# Side-chain substitutions in a minibinder against an IS166 transposase C helix

A helical surface that mixes aliphatic side chains with glutamine and asparagine poses a double problem: a binder must cover the nonpolar groups while leaving the amides with hydrogen-bond partners. The target here was such a surface, from the transposase C of IS166 homeodomain protein of Bacteroidales, and the binder was a 90-residue minibinder. All structures and binding effects were computed, not measured, and may be mistaken.

Target sequence: MTQAETLELLVATLQQTNANQSESIRKLTRQNEQLQNKLDELLAQVAWLNRQLFGRKSEKLSRLDPNQLSLFEQPANP

Starting binder: QNRKIKRLYAILISLAQQNQSLIQKSIDLNQQQISILQEAMKAIEDDEEETKINESKLEKAQKQLAGTKKEKKSLSAFIAQLEEEAEELQ

This is the structural model for those sequences.
């Protein structure tokens, strides 16, 4: 093959490689969007659960005003 | 014909630089995917089957990242070779 013919073949190969890479990037982008959406949903569920559990604990802790050190000083194991 | 060969080298360098940019974006996306999977695995520790699926996806993404990084190094060397060959035609 001539030098020009070899270089023309390389151009065609790189054009195809760039097209394939672009498609792989689109696939990865869609996968990451789907994974992020699933993660956001899970984190929302965890936040909702934490609000249910810690909301009740916060109501109990608001009864433990700044003097709650006496609670910690009370021996749980007499 | 010398002018045609010089033009072909210029086209090749441009395409290889474009591919280098695409490879870098692929690396960034692979790293993002790994981060998302790691965070998801923390959020679903209780679901054993889902954890196994995410572990498999994570391993695949890590292997793909390593391979893509190797491609980046090879492409950098290839671009340097093309630039040297193009300069020799001056």

Each mutant was built on and compared with the current lead, initially the starting binder. Target residues are labelled as such; all others are the binder's, and lie in its first helix unless otherwise stated.

## 1. L8V and K57M

L8 lay against target A4, L7 and E8, while K57, in the second helix, had no stable contact. The mutant showed a large predicted loss. M57 reached target L35, but V8 kept only target L7. The salt bridge from K4 to target E8 disappeared, as did the I5 contact with target Q3 and the Q33 hydrogen bond to target N32. The shorter valine may have loosened this end of the interface.

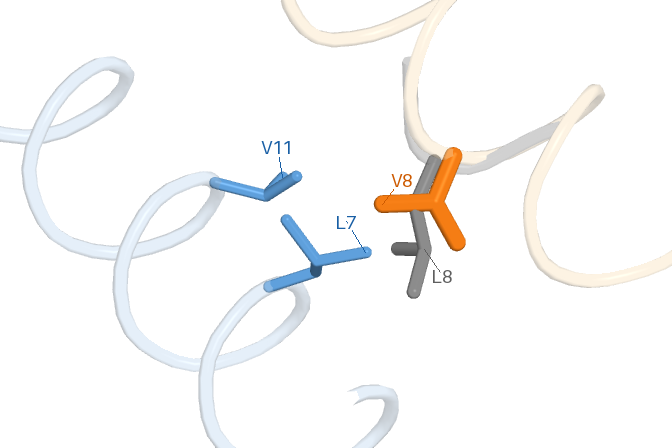
L8V near target L7 and V11, with the old binder overlaid on the new pose (old side chain gray, new orange, target residues blue). In every panel, a dashed line is a polar contact in that particular model; a bond that most other predictions lack is treated as absent in the text.

## 2. L8K and Q33I

L8 covered target A4, L7 and E8; Q33 hydrogen-bonded to target Q31 and N32 and rested on target L35. Replacing both was predicted to be severely damaging. No reliable complex emerged. A charge beside a nonpolar patch and the removal of a hydrogen-bonding amide were both plausible causes.

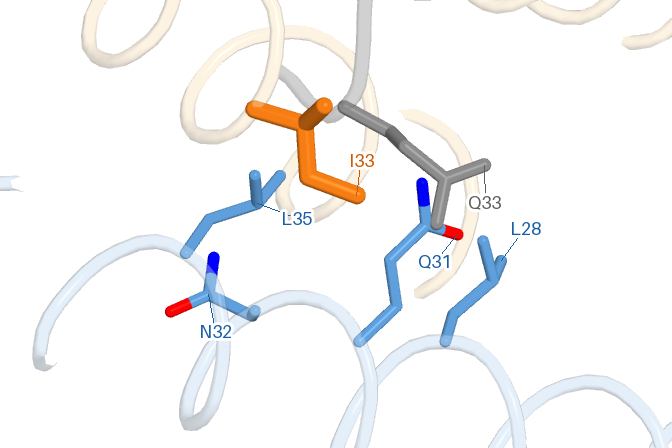
Q33I with target L28, Q31, N32 and L35.

## 3. L22F and E39R

L22 contacted target N18 and I25, and E39 lay on target L39. The result was a predicted loss. F22 added target Q21 and R39 retained target L39, but I36 parted from target N32. The rigid ring or the charge reversal may have shifted the helices.

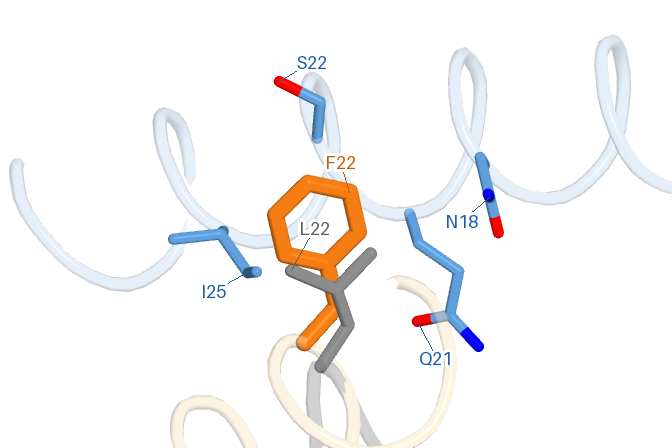
L22F among target N18, Q21, S22 and I25.

## 4. L8F and L15I

Besides L8, over target A4, L7 and E8, this mutant changed L15, which met target V11, L14 and Q15 and made a backbone hydrogen bond to target N18. A large loss was predicted, and the binder could not be placed with confidence. Both replacements were hydrophobic, suggesting that shape mattered at one or both positions.

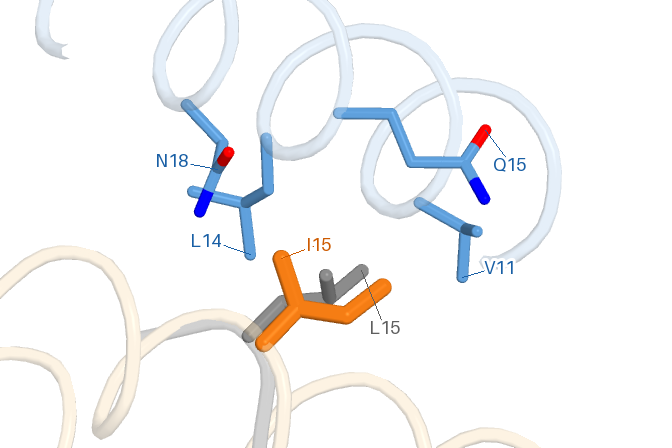
L15I beside target V11, L14, Q15 and N18.

## 5. L29I and E39R

L29 sat against target I25 and L28, with a backbone hydrogen bond to target N32; E39 touched target L39. The pair was predicted to be highly damaging. R39 kept its partner, but I29 lost target I25. Q32 and I36 no longer packed against target N32, and Q33 lost its bond to target Q31. Since E39R also appeared in the milder mutant 3, isoleucine's branching near the backbone was the likelier source of the extra cost.

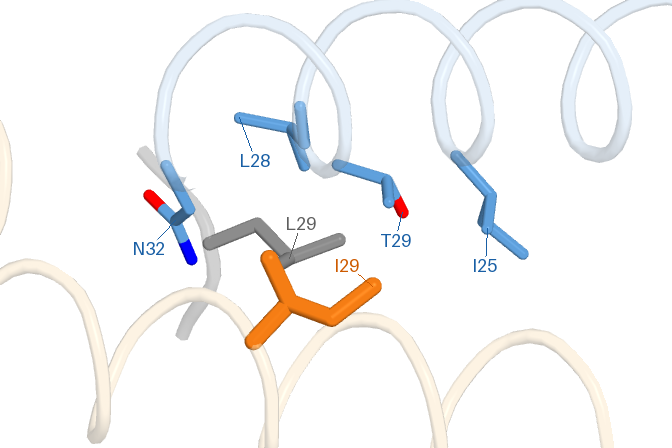
L29I with target I25, L28, T29 and N32.

## 6. L12A and A40L

L12 contacted target L7, L10 and V11, whereas A40 only grazed target L39. Together the substitutions gave a predicted gain, and this mutant became the current lead. A12 retained only target L10, which L82 of the second helix now also reached. L40 spread across target L35, K38 and L39. Trimming one side chain and extending the other may have seated the binder more evenly, although neither was tested alone.

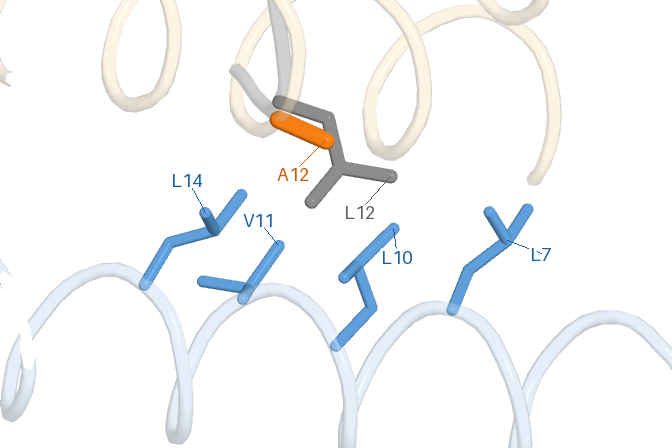
L12A facing target L7, L10, V11 and L14.

## 7. I5V and Q33L

I5 touched target Q3, and Q33 bonded to target Q31 and N32 while lying on target L35. The predicted loss was large. V5 held target Q3 and added A4, but L33 merely brushed target N32 and L35. Nearby, I36 lost target N32, and L37 and L40 lost target L35. This pattern suggested that the glutamine's hydrogen bonds, which leucine cannot form, kept the neighboring packing aligned.

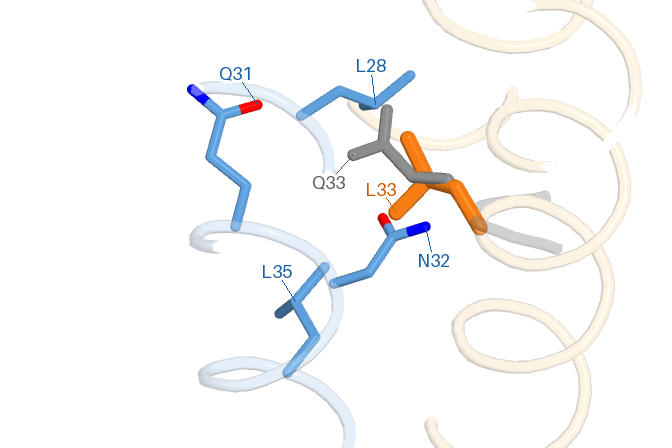
Q33L near target L28, Q31, N32 and L35.

## 8. I5F and A12V

I5 rested on target Q3 and A12 on target L10. Enlarging both was predicted to be strongly damaging. F5 reached target Q3 and A4, and V12 still met target L10, but L82 no longer did. Extra bulk at position 12 may have held the second helix away.

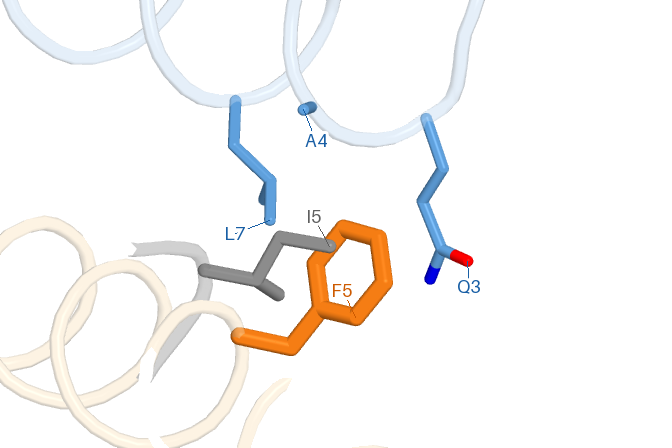
I5F beside target Q3, A4 and L7.

## 9. L22K and F78L

In the current lead, L22 touched target N18, Q21 and I25, and F78, in the second helix, touched target L10. The combination was predicted to be advantageous and was carried forward. K22 preserved the packing and added hydrogen bonds to target N18 and S22. L78 stayed on target L10, and N19 gained a bond to the backbone of target L14. Lysine's aliphatic stem and polar tip appeared to suit this mixed surface, but the smaller residue at 78 could also have been responsible.

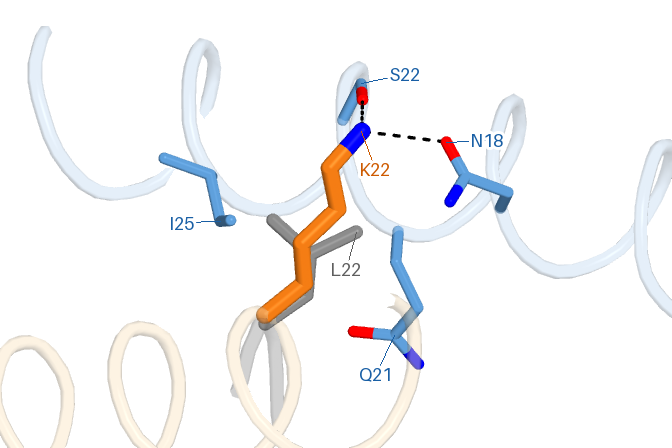
L22K among target N18, Q21, S22 and I25.

## 10. N19D, I23F and L29V

N19 hydrogen-bonded to target N18 and the backbone of target L14. I23 lay on target Q21, and L29 on target I25 and L28. The three substitutions brought a large predicted loss, with no dependable binding arrangement. Aspartate cannot donate a hydrogen bond to a backbone carbonyl, though the ring at 23 or the shorter side chain at 29 might equally have interfered.

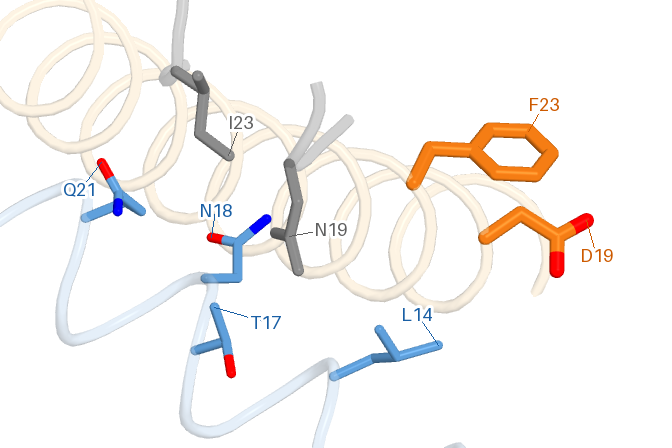
I23F and N19D near target L14, T17, N18 and Q21, with the mutant overlaid on the earlier design's pose.

## 11. L8M, S26N and L29F

L8 covered target A4, L7 and E8, S26 skimmed target S24, I25 and L28, and L29 met target I25 and L28. This mutant was predicted to be damaging. M8 and F29 kept the leucines' partners, and N26 gained hydrogen bonds to target S24 and the backbone of target Q21. The contacts did not explain the loss.

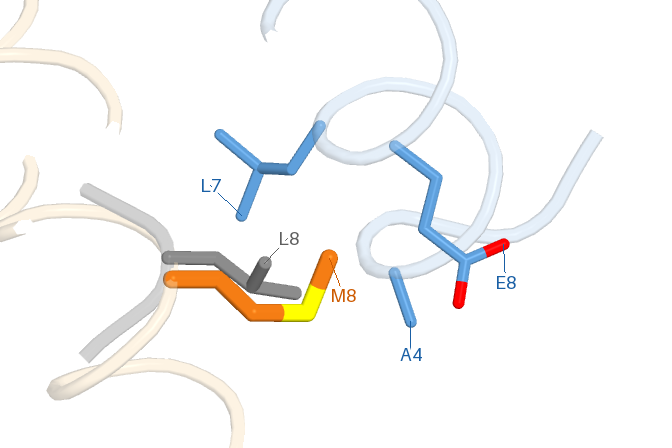
L8M against target A4, L7 and E8.

## 12. K22L and A43V

K22 bonded to target N18 and S22 and packed along target N18, Q21 and I25; A43 hardly reached target L39 and L43. The exchange was predicted to be tolerated, with essentially no change, and was not adopted. L22 kept the packing without the hydrogen bonds, while V43 met target L42. Either the effects offset each other or both were small.

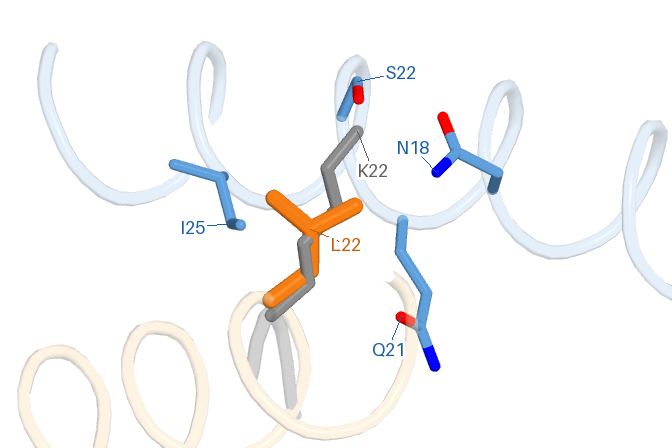
K22L with target N18, Q21, S22 and I25.

## 13. Y9T and A12L

Y9 hydrogen-bonded to target Q3 and lay against target L7, while A12 made only glancing contact with target L10, V11 and L14. A large predicted loss followed, and the model found no convincing placement. Threonine was probably too short to replace tyrosine, and restoring leucine may have crowded position 12.

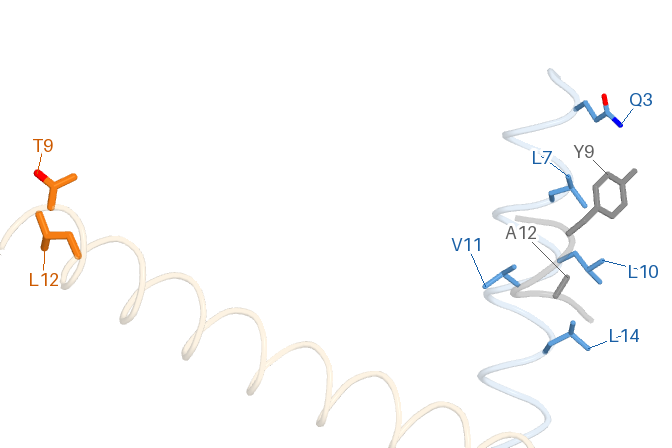
Y9T and A12L near target Q3, L7, L10, V11 and L14, with the mutant overlaid on the earlier design's pose.

## 14. L15F and Q33I

L15 nestled among target V11, L14 and Q15, and Q33 bonded to target Q31 and N32. Changing both was predicted to be very damaging. The complex could not be modelled reliably. As in mutants 2 and 7, position 33 had lost its amide, so the cost of phenylalanine itself remained uncertain.

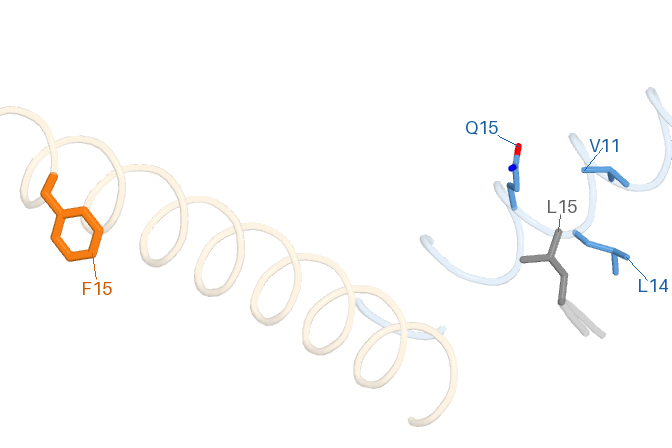
L15F beside target V11, L14 and Q15, with the mutant overlaid on the earlier design's pose.

## 15. Q18L and L37G

Q18 had only marginal contact with target N18, and L37 rested on target L35. The mutant incurred a large predicted loss. L18 remained marginal, while G37 had no lasting contact. Glycine removed a nonpolar side chain and tends to destabilize helices, making it the likelier cause.

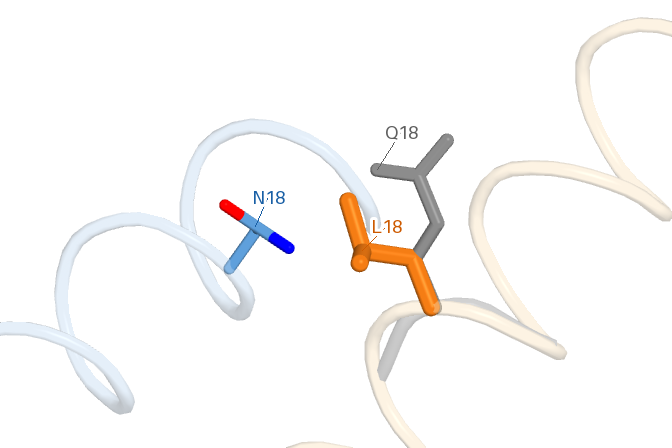
Q18L near target N18.

## 16. I23Y and L40F

I23 touched target Q21, and L40 spanned target L35, K38 and L39. Introducing two aromatic residues produced a large predicted loss and left the binding mode unresolved. One or both rings may have been too bulky for the space between the helices.

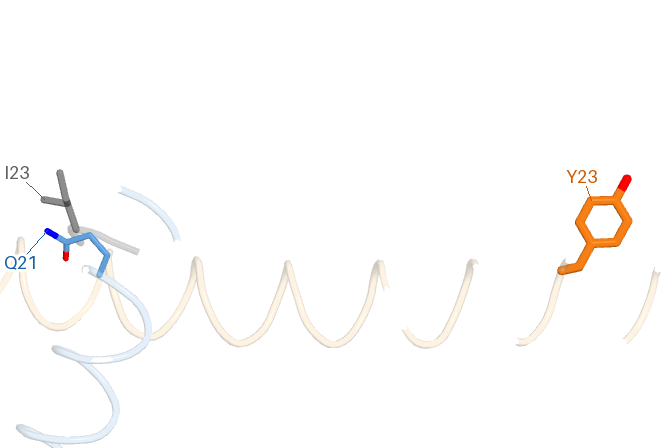
I23Y beside target Q21, with the mutant overlaid on the earlier design's pose.

## 17. S26I, A43V and K70A

S26 lightly touched target S24, I25 and L28, as A43 did target L39 and L43; K70, in the second helix, had no stable contact. The outcome was a predicted gain, and the mutant became the current lead. I26 packed against target Q21 and I25, although I23 lost target Q21. V43 met target L42, and A70 stayed out of contact. Filling sparse spots with aliphatic side chains probably helped, but no substitution was isolated.

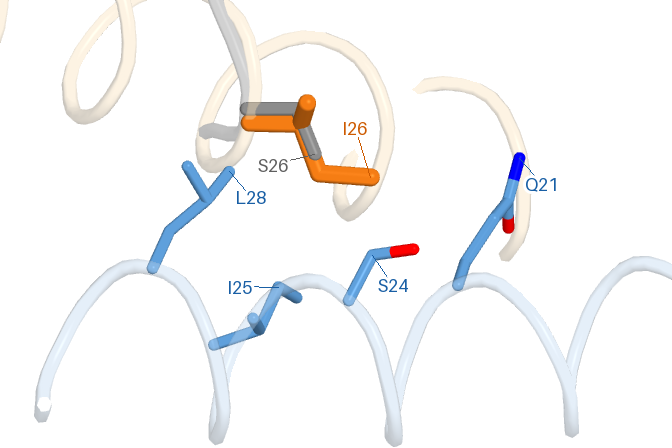
S26I among target Q21, S24, I25 and L28.

## 18. K25E and E48K

K25 lay against target I25, while E48, in the second helix, had no persistent partner on the target. The two charge reversals were predicted to be severely damaging. E25 still touched target I25 and K48 made no stable contact, so the contacts offered no explanation.

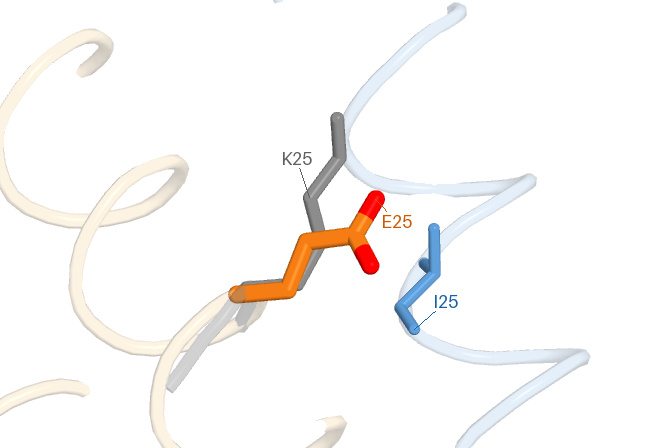
K25E next to target I25.

## The final design and the target's preferences

Mutant 17 was the best design overall, with a large predicted gain over the start and a confidently modelled interface. It carried L12A, L22K, S26I, A40L, A43V, K70A and F78L.

Final binder: QNRKIKRLYAIAISLAQQNQSKIQKIIDLNQQQISILQELMKVIEDDEEETKINESKLEKAQKQLAGTKAEKKSLSALIAQLEEEAEELQ

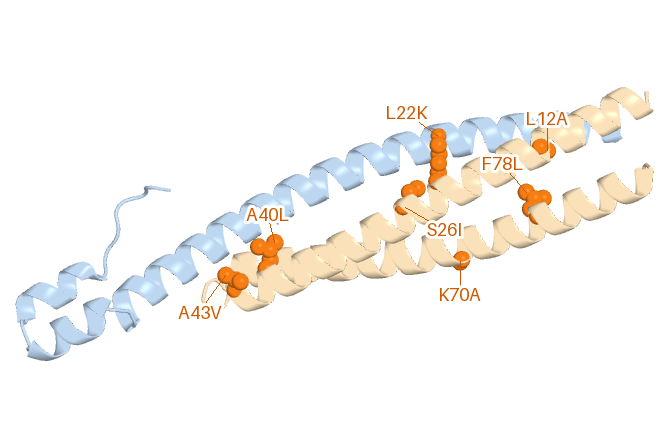
The final complex, with the target pale blue, the binder pale orange and side chains differing from the start shown as orange spheres.

The predictions favored a long aliphatic stripe interrupted by polar residues opposite the target's amides. Leucines at binder positions 8, 15, 29, 37 and 40 covered the target's nonpolar ridge from L7 to L39, with I26 on target I25, V43 on target L42, and L78 and L82 on target L10. Position 12 appeared to prefer a small residue. The favored polar groups were N19 and Q33, facing target N18 and target Q31 and N32, respectively, along with Y9 at target Q3. Salt bridges joined K4 to target E8 and the second helix's E50 to target K38. Position 22 appeared to accept either lysine or leucine.

The predictions argued against hydrophobic replacements for Q33, new aromatic rings along the interface, shorter or β-branched substitutes for leucines 8, 15 and 29, glycine at 37, and the charge reversals tried. Because every mutant combined substitutions, these position-specific preferences remained inferences.